The target is alpha-ribazole phosphatase from Thiotrichaceae. The site is formed mostly by loops, with some helical residues, and mixes charged side chains with exposed nonpolar patches. The binder is a 124-residue nanobody, numbered sequentially rather than by an antibody scheme. All structures and binding effects described here, however plausible, are computed rather than measured.

Target sequence: MQIHLIRHTTPDIATGLCYGQSDVPLASSFLTEKNLILKQLDSEYDAVFSSPLSRCTQLAQQIPTQDYQTDARLLEMDFGAWELQNWNDIEQLNCWMSDFVNIRVESGESFMEMYQRVVAFIEELLANPYQKVAIVTHAGVIRIFWAWILEIPLQNVFRLHVGYGEIYRLNLSRQKEYCSIGLI

Starting binder: QVQLVESGGGLVQAGGSLRLSCAASRRLDSSYYTAWFRQAPGKEREFVAKIYSSYPVPTYGDSVKGRFTISRDNAEYLVYLQMDSLKPEDTAVYYCAAYSLSSTRSGLDRYDYWGQGTQVTVSS

This is the structural model for those sequences.
């Protein structure tokens, strides 16, 4: 299955705020970013999936398909009590950074819990007869797709840079030895 | 305006079970969480569980994980808290709360809607 993974376009939010699942607005550059992204995509997809957050749905609705769905498993990490706080004001940040894979943020999720829900989406997706799919989502979800294909230790996923509006081309199979990551 | 109404509280012996319900007076938007909090006398309000509007995997506080189950029926106006293996430490007023993912506030202020609470008492 060919998959085109897209990170949403630039949000309109103050630098240094934590905002995982908070539904923040898009920057005024959206039309320009969208047009550049659509030029790089195919003219038709068998299905399009997105995170239900507006920064993802606004782009995903512009991608040509007859089968568009939102899926909550494609949400960014739930930072719980940290949402909309300044990262610099979070006293527990250094402790969390030492084991973010297993340490749950209060009223939020751990990265392992996020990994499990994204992998459940991937496994369900691959049970469908789709040949070409587009997915509009968040940086954390895209890192999980890479970690799942490449079998990298989850503690290392932040070594993978994911920019706004970037498109990642994947070939996914139920047999992982046939999975591949293309050039951006 | 949305009102949240809890029901199903009461007195139960340790090891017993209760099911709480939270009813919303009208539909919330499609991107929201419904949560349960509890407050014992002289203590701060504690997070119990939350569930997303359509996502089946809930979040639990560490003190209730494995004993409590939060669920939502197909009419997204109802959320349940199944409380099993109850302990005297679970004695509290249980509050239903909800927040939109579009909320611009943090912490407890993030929750735009709160119920009046329902008393749960677990006797030894």
């Amino acid at each position: 299955m060919q998959i085109h993974l897209i990170r949403h376009t630039t949000p309109d939010i103050a630098t240094g705020l934590c905002y995982g699942q908070s539904d923040v607005p898009l920057a005024s550059s959206f039309l320009t970013e969208k047009n550049l992204i659509l030029k790089q995509l195919d003219s038709e997809y068998d299905a399009v999936f997105s995170s239900p957050l507006s920064r993802c749905t606004q782009l995903a609705q512009q991608i040509p398909t007859q089968d568009y769905q939102t899926d909550a498993r494609l949400l960014e990490m739930d930072f719980g009590a940290w949402e909309l706080q300044n990262w610099n004001d979070i006293e527990q940040l250094n402790c969390w950074m030492s084991d973010f894979v297993n340490i749950r943020v209060e009223s939020g999720e751990s990265f392992m819990e996020m990994y499990q829900r994204v992998v459940a989406f991937i496994e369900e997706l691959l049970a469908n007869p789709y040949q070409k799919v587009a997915i509009v989502t968040h940086a954390g979800v895209i890192r999980i797709f890479w970690a799942w294909i490449l079998e990298i230790p989850l503690q290392n996923v932040f070594r993978l840079h994911v920019g706004y509006g970037e498109i990642y081309r994947l070939n996914l199979s139920r047999q992982k030895e046939y999975c591949s990551i293309g050039l951006i | 305006q949305v009102q949240l109404v809890e029901s199903g509280g009461g007195l139960v012996q340790a090891g017993g079970s209760l099911r709480l319900s939270c009813a919303a007076s009208r539909r919330l938007d499609s991107s929201y969480y419904t949560a349960w909090f509890r407050q014992a006398p002289g203590k701060e309000r504690e997070f119990v569980a939350k569930i997303y509007s359509s996502y089946p995997v809930p979040t639990y506080g560490d003190s209730v994980k494995g004993r409590f189950t939060i669920s939502r029926d197909n009419a997204e106006y109802l959320v349940y808290l199944q409380m099993d293996s109850l302990k005297p430490e679970d004695t509290a007023v249980y509050y239903c709360a909800a927040y939109s993912l579009s909320s611009t506030r943090s912490g407890l202020d993030r929750y735009d809607y709160w119920g009046q609470g329902t008393q749960v008492t677990v006797s030894s």

Initially, binder Tyr33 hydrogen-bonds to target Gln21, binder Lys50 forms a salt bridge with target Asp78, and binder Arg110 hydrogen-bonds to target Ser22 while resting against Glu83. Each candidate is made from, and compared with, the working design, the best binder so far.

## Candidate 1

Carrying Thr104Ile and Ser106Lys, the binder is predicted to bind less well than the working design. Both CDR3 positions meet target Leu84 much as before, 104 marginally and 106 closely, while binder Arg110 loses its hydrogen bond to target Ser22. The larger side chains appear to add nothing.

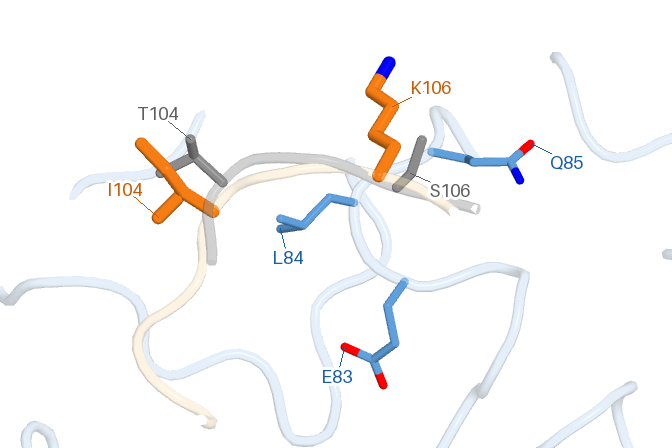
Thr104Ile and Ser106Lys beside target Glu83, Leu84 and Gln85, with old side chains gray, new ones orange and target residues blue. Here and below, any dashes link polar atoms that lie close in one sampled model; only those that persist from model to model count as bonds in the text.

## Candidate 2

The prediction for Ser31Asn with Tyr52Phe is an improvement over the working design. In CDR1, serine only grazes target Pro52, whereas the longer asparagine packs against it and hydrogen-bonds to its backbone. In CDR2, Phe52 keeps tyrosine's packing on target Ala72 and Leu75, nonpolar partners with little use for a hydroxyl. Neither edit is tested alone, and both enter the working design.

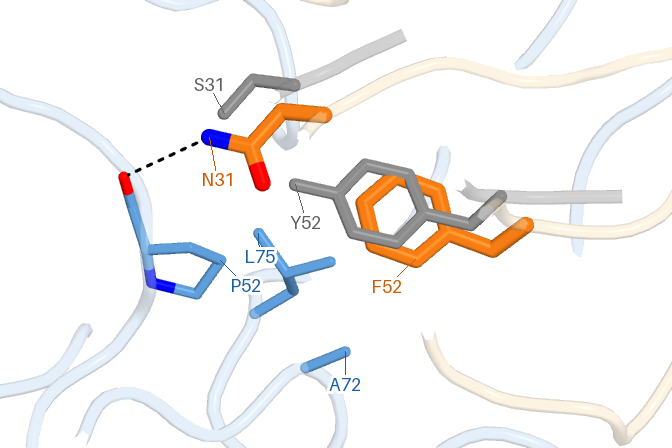
Ser31Asn and Tyr52Phe with target Pro52, Ala72 and Leu75.

## Candidate 3

The computed effect of Ser103Ile and Thr104Val on binding is strongly unfavorable. Val104 now packs against target Leu84, but Ile103 loses serine's slight contact with it. Binder Arg110 gives up its hydrogen bond to target Ser22 and the salt bridge it makes with Glu83 in the working design. The branched, nonpolar pair may reshape CDR3.

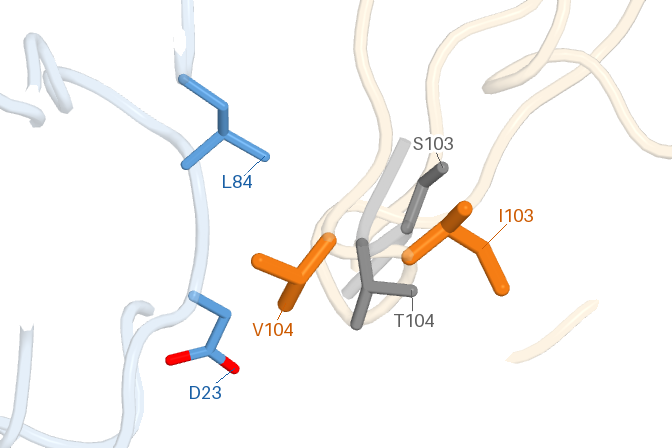
Ser103Ile and Thr104Val near target Asp23 and Leu84.

## Candidate 4

With Asn31Lys and Tyr99Arg, predicted affinity is severely compromised. The complex cannot be modelled reliably, so the new contacts are unknown. The edits replace the amide bonded to the backbone of target Pro52 and a CDR3 ring at the edge of target Asp78. Either could be responsible.

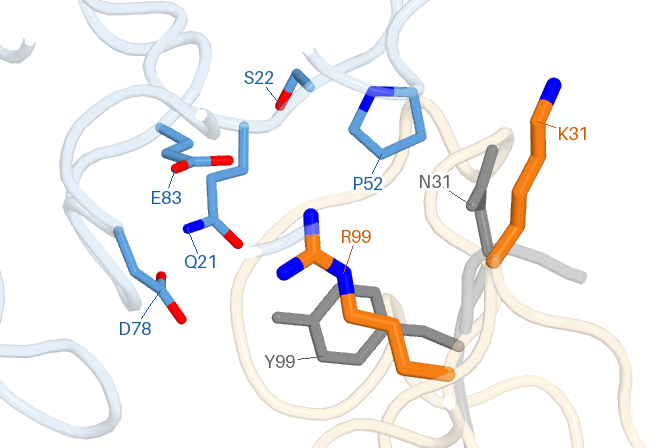
Asn31Lys and Tyr99Arg with target Gln21, Pro52, Asp78 and Glu83.

## Candidate 5

Carrying Ser106Arg, the binder is essentially unchanged in predicted binding. Arginine keeps serine's packing on target Leu84 and also reaches Gln85. Binder Arg110 trades its bonds to target Ser22 and Glu83 for a hydrogen bond to the Gly80 backbone. Gains and losses may cancel, and the edit is not retained.

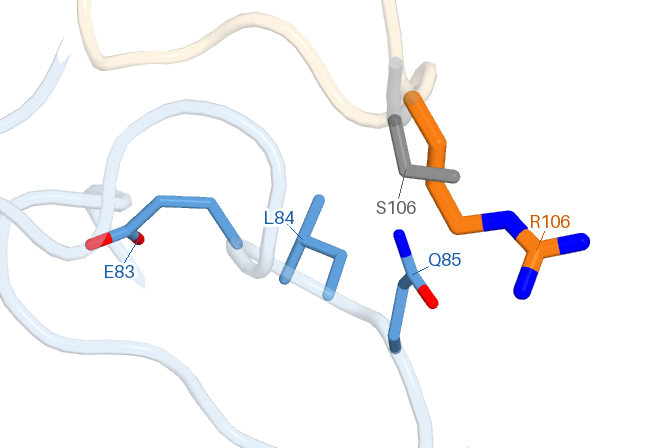
Ser106Arg beside target Glu83, Leu84 and Gln85.

## Candidate 6

For Lys50Arg with Arg110Pro, the prediction is a steep decline from the working design. No dependable binding arrangement emerges. Lys50, in CDR2, normally bridges to target Asp78 and hydrogen-bonds to the Ser107 backbone, a geometry that bulkier arginine may not reproduce. Proline can make neither of Arg110's bonds to target Ser22 and Glu83, and could also distort CDR3.

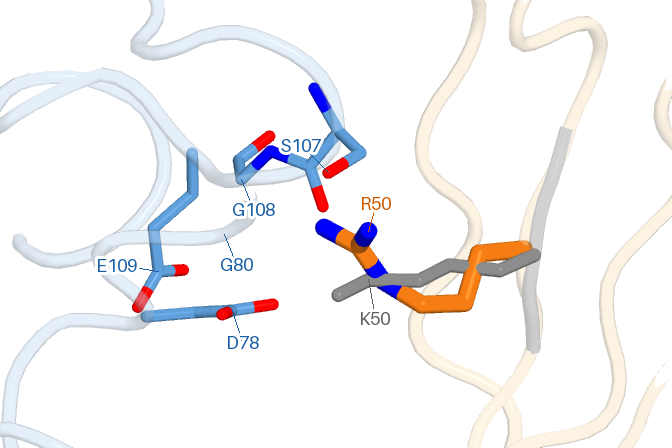
Lys50Arg, laid onto the earlier design's pose, with target Asp78, Ser107 and Gly108.

## Candidate 7

The modelled effect of Thr59Val and Ser103Asp on binding is markedly unfavorable. In CDR2, Val59 packs on target Ser107 and Gly108, which threonine only brushes. Asp103, like serine, hardly reaches target Leu84. Binder Arg110 loses its bonds to target Ser22 and Glu83, and the closer packing apparently does not compensate.

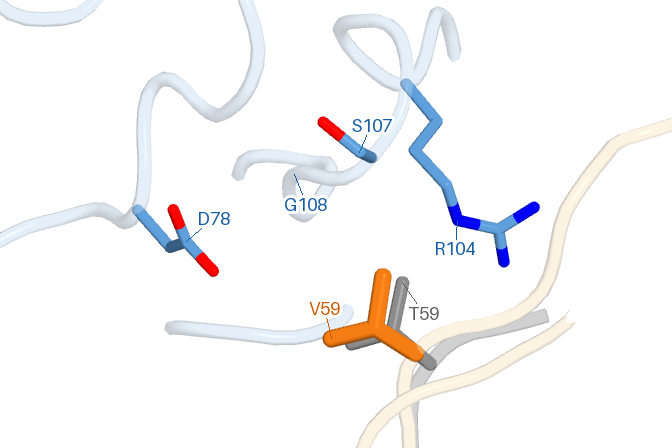
Thr59Val with target Asp78, Arg104, Ser107 and Gly108.

## Candidate 8

With Ser54Val, predicted affinity is compromised. This CDR2 serine lightly touches target Ala72, but valine makes no lasting contact. Binder Asn31 loses its hydrogen bond to target Pro52, binder Tyr33 stops packing on target Gln21, and binder Arg110 switches from target Ser22 to Gly80. A branched side chain here may disturb the neighboring loops.

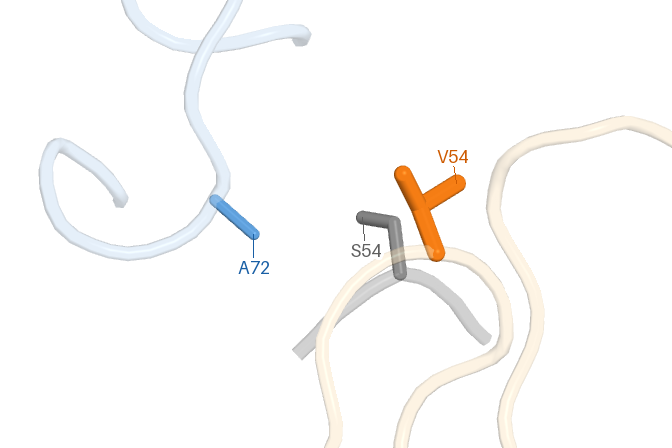
Ser54Val near target Ala72.

## Candidate 9

Carrying Tyr99Trp and Arg105Asn, the binder is impaired in predicted binding. Tyr99 skims target Asp78, whereas Trp99 packs on Glu83. Position 105 stays marginal to target Leu84. Binder Arg110 leaves target Ser22 and Glu83 for Gly80 and Ser107, suggesting that the larger ring displaces it.

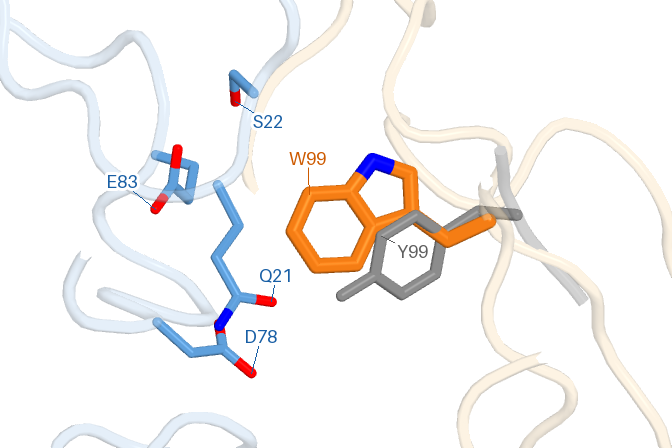
Tyr99Trp with target Gln21, Ser22, Asp78 and Glu83.

## Candidate 10

The prediction for Phe52Met with Ser102Phe is a sharp decline. Methionine preserves the packing on target Ala72 and Leu75, and Phe102 presses on target Asp23, which serine scarcely meets. However, binder Leu101 loses its backbone hydrogen bond to Asp23, binder Asn31 its bond to target Pro52, and binder Tyr33 its packing on target Gln21. The new ring may push CDR3 out of register.

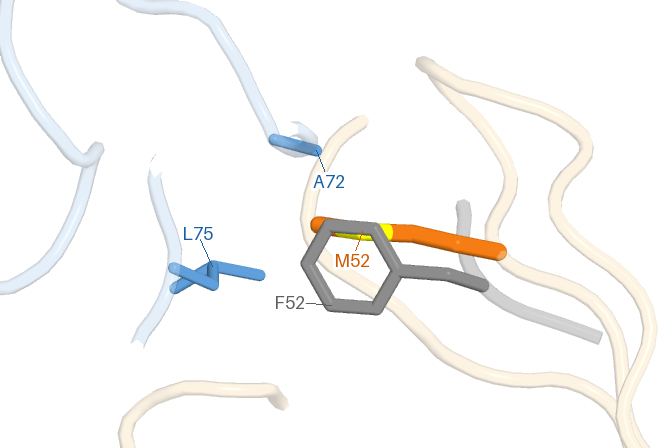
Phe52Met against target Ala72 and Leu75.

## Candidate 11

The computed effect of Tyr33Leu on binding is strongly unfavorable. Tyrosine both packs against target Gln21 and hydrogen-bonds to it. Leucine is shorter and has no polar group, and with it the binder finds no convincing placement. This CDR1 tyrosine thus appears to be an anchor.

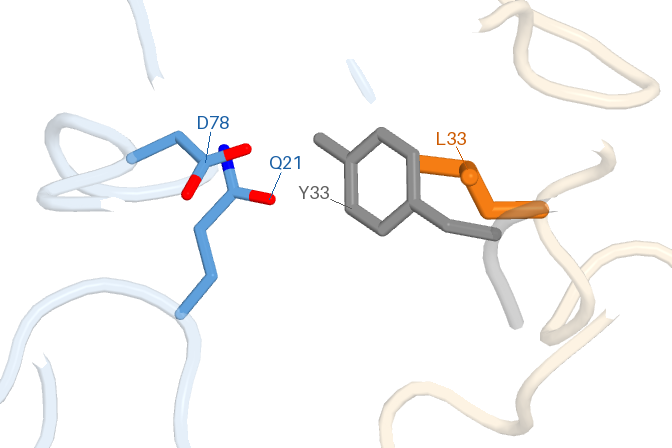
Tyr33Leu with target Gln21 and Asp78.

## Candidate 12

With Leu101Arg, predicted affinity is badly compromised. Arginine keeps the backbone hydrogen bond to target Asp23 and the packing on Leu53, but loses leucine's contact with Gln21. Binder Asn31, Tyr33 and Phe52 also shed contacts. A long, charged side chain seems to fit this partly nonpolar spot poorly.

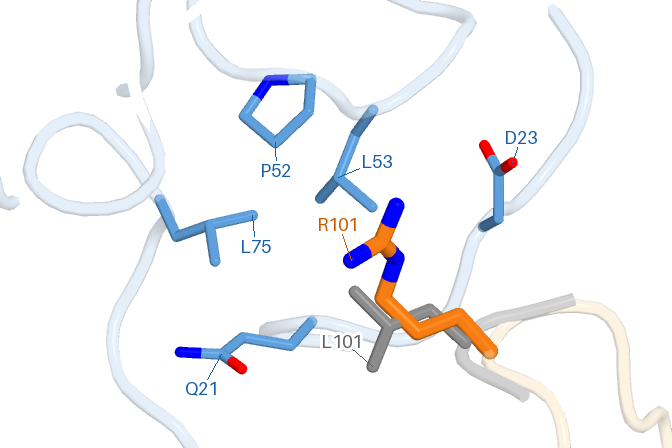
Leu101Arg among target Gln21, Asp23, Pro52, Leu53 and Leu75.

## Candidate 13

Carrying Tyr33Arg, the binder is greatly impaired in predicted binding. Arginine still hydrogen-bonds to target Gln21 and adds a salt bridge to Asp78, but no longer packs on Gln21. Binder Asn31, Phe52 and Leu101 lose contacts with target Pro52, Leu75 and Gln21, respectively. Since leucine also fares badly here, the aromatic ring probably matters beyond any hydrogen bond.

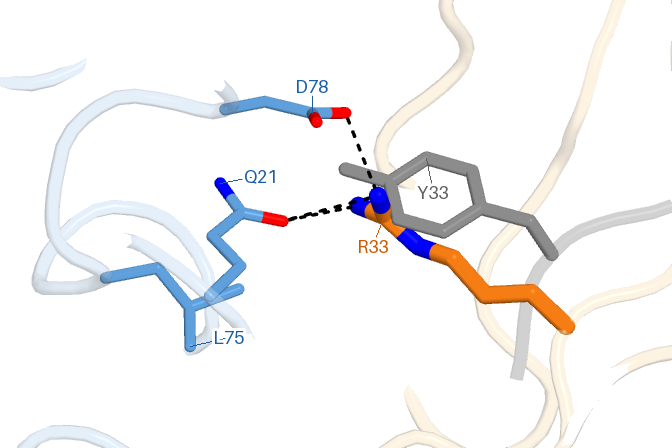
Tyr33Arg with target Gln21, Leu75 and Asp78.

## Candidate 14

The prediction for Val57Leu is an improvement over the working design. In CDR2, valine has no stable contact, whereas the longer leucine packs on target Ala72 and Arg117, plausibly extending the nonpolar patch beside binder Phe52. Binder Tyr55 gains a hydrogen bond to target Arg73. Binder Arg110 exchanges its bonds to target Ser22 and Glu83 for one to the Gly80 backbone, so their loss alone is unlikely to explain earlier declines. Leu57 joins the working design.

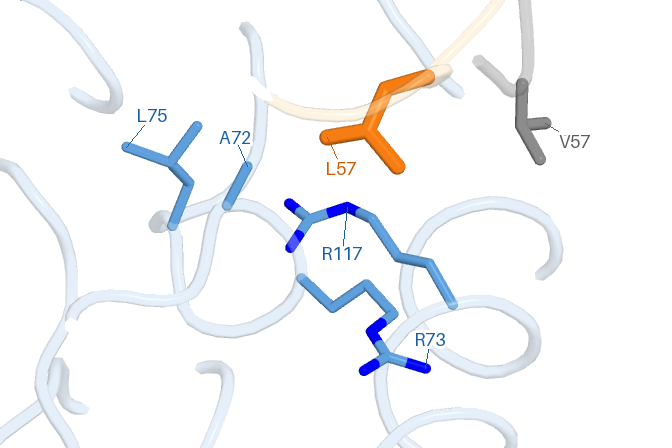
Val57Leu with target Ala72, Arg73, Leu75 and Arg117.

## Candidate 15

The modelled effect of Arg110Val on binding is unfavorable. Arginine hydrogen-bonds to the backbone of target Gly80 and packs on Glu83, while short, nonpolar valine holds neither. Binder Tyr55 also loses its bond to target Arg73. Reach and hydrogen-bond donation both seem useful at position 110.

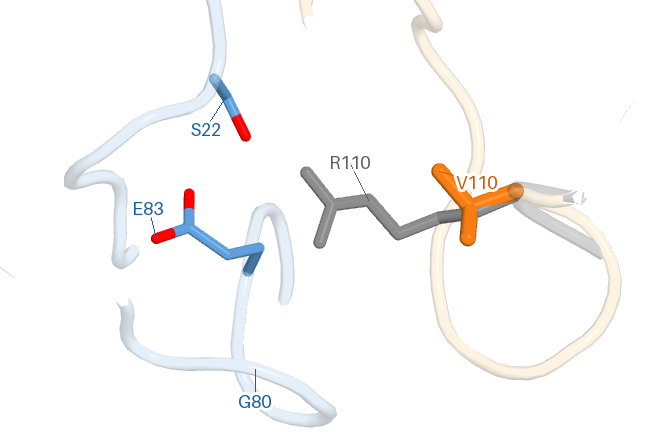
Arg110Val with target Ser22, Gly80 and Glu83.

## Candidate 16

With Ser103Asp and Arg110Glu, predicted affinity is severely compromised. The binder's placement becomes too uncertain to assign contacts. Glutamate cannot donate arginine's hydrogen bond to target Gly80 and may be repelled by Glu83. Asp103, replacing a serine at the fringe of target Leu84, could also contribute.

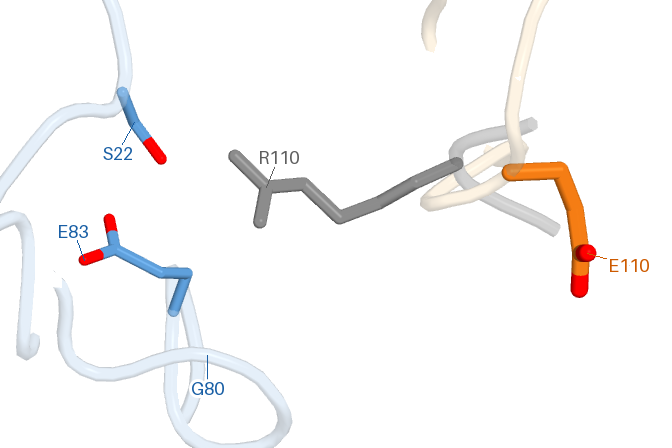
Arg110Glu with target Ser22, Gly80 and Glu83.

## Candidate 17

Carrying Phe52Ser and Leu57Ile, the binder is heavily impaired in predicted binding. Serine loses the ring's packing on target Ala72 and Leu75, and isoleucine keeps only a glancing contact with target Arg117. Binder Asn31, Tyr33 and Tyr55 lose contacts too. Together, the edits appear to dismantle the nonpolar cluster of CDR2.

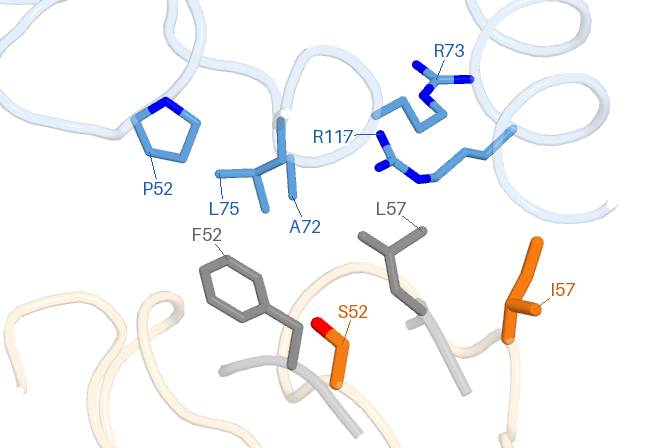
Phe52Ser and Leu57Ile with target Ala72, Leu75 and Arg117.

## Candidate 18

For Ser54Tyr with Leu57Glu, the prediction is a large decline. Despite its size, Tyr54 only brushes target Pro52, Thr70 and Ala72. Glu57 gives up leucine's packing and forms no salt bridge with target Arg117. Binder Asn31, Phe52 and Tyr55 also lose contacts, suggesting a looser fit overall.

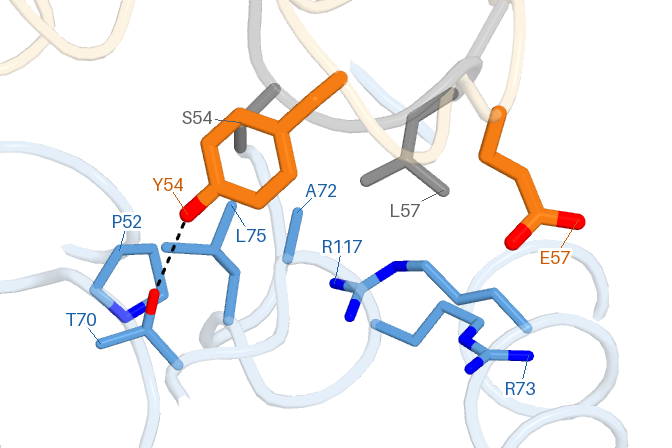
Ser54Tyr and Leu57Glu with target Pro52, Thr70, Ala72 and Arg117.

## The resulting design

The best design is candidate 14, which combines Ser31Asn, Tyr52Phe and Val57Leu. It is predicted to bind far better than the starting binder, and its interface is modelled with confidence.

Final binder: QVQLVESGGGLVQAGGSLRLSCAASRRLDSNYYTAWFRQAPGKEREFVAKIFSSYPLPTYGDSVKGRFTISRDNAEYLVYLQMDSLKPEDTAVYYCAAYSLSSTRSGLDRYDYWGQGTQVTVSS

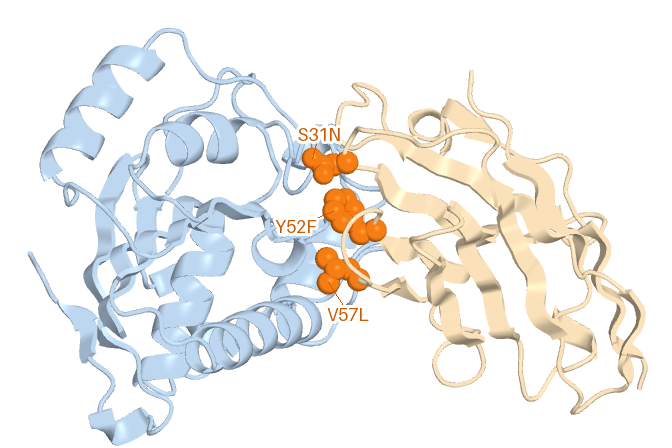
The whole final complex, with the target pale blue, the binder pale orange and side chains that differ from the start as orange spheres.

The predictions favor nonpolar cover for target Ala72, Leu75 and Arg117, supplied by phenylalanine at binder position 52 and leucine at 57, with Tyr55 reaching target Arg73. Around target Gln21 they favor tyrosine at 33 and leucine at 101, whose backbone pairs with target Asp23.

The favored polar contacts come from an amide at binder position 31 for the backbone of target Pro52, and a long, positive side chain at 110 for target Gly80 and Glu83. Binder Lys50 and Asp62, paired with target Asp78 and Arg104, persist from the start, though neither is tested alone.

The predictions disfavor replacing the ring at 33, placing arginine at 101, enlarging Ser54 or removing the arginine at 110. Extra bulk in CDR3 near target Leu84 brings no predicted gain, and a new salt bridge or packing contact tends not to help when the established contacts of binder positions 31, 33, 52 and 101 are disturbed.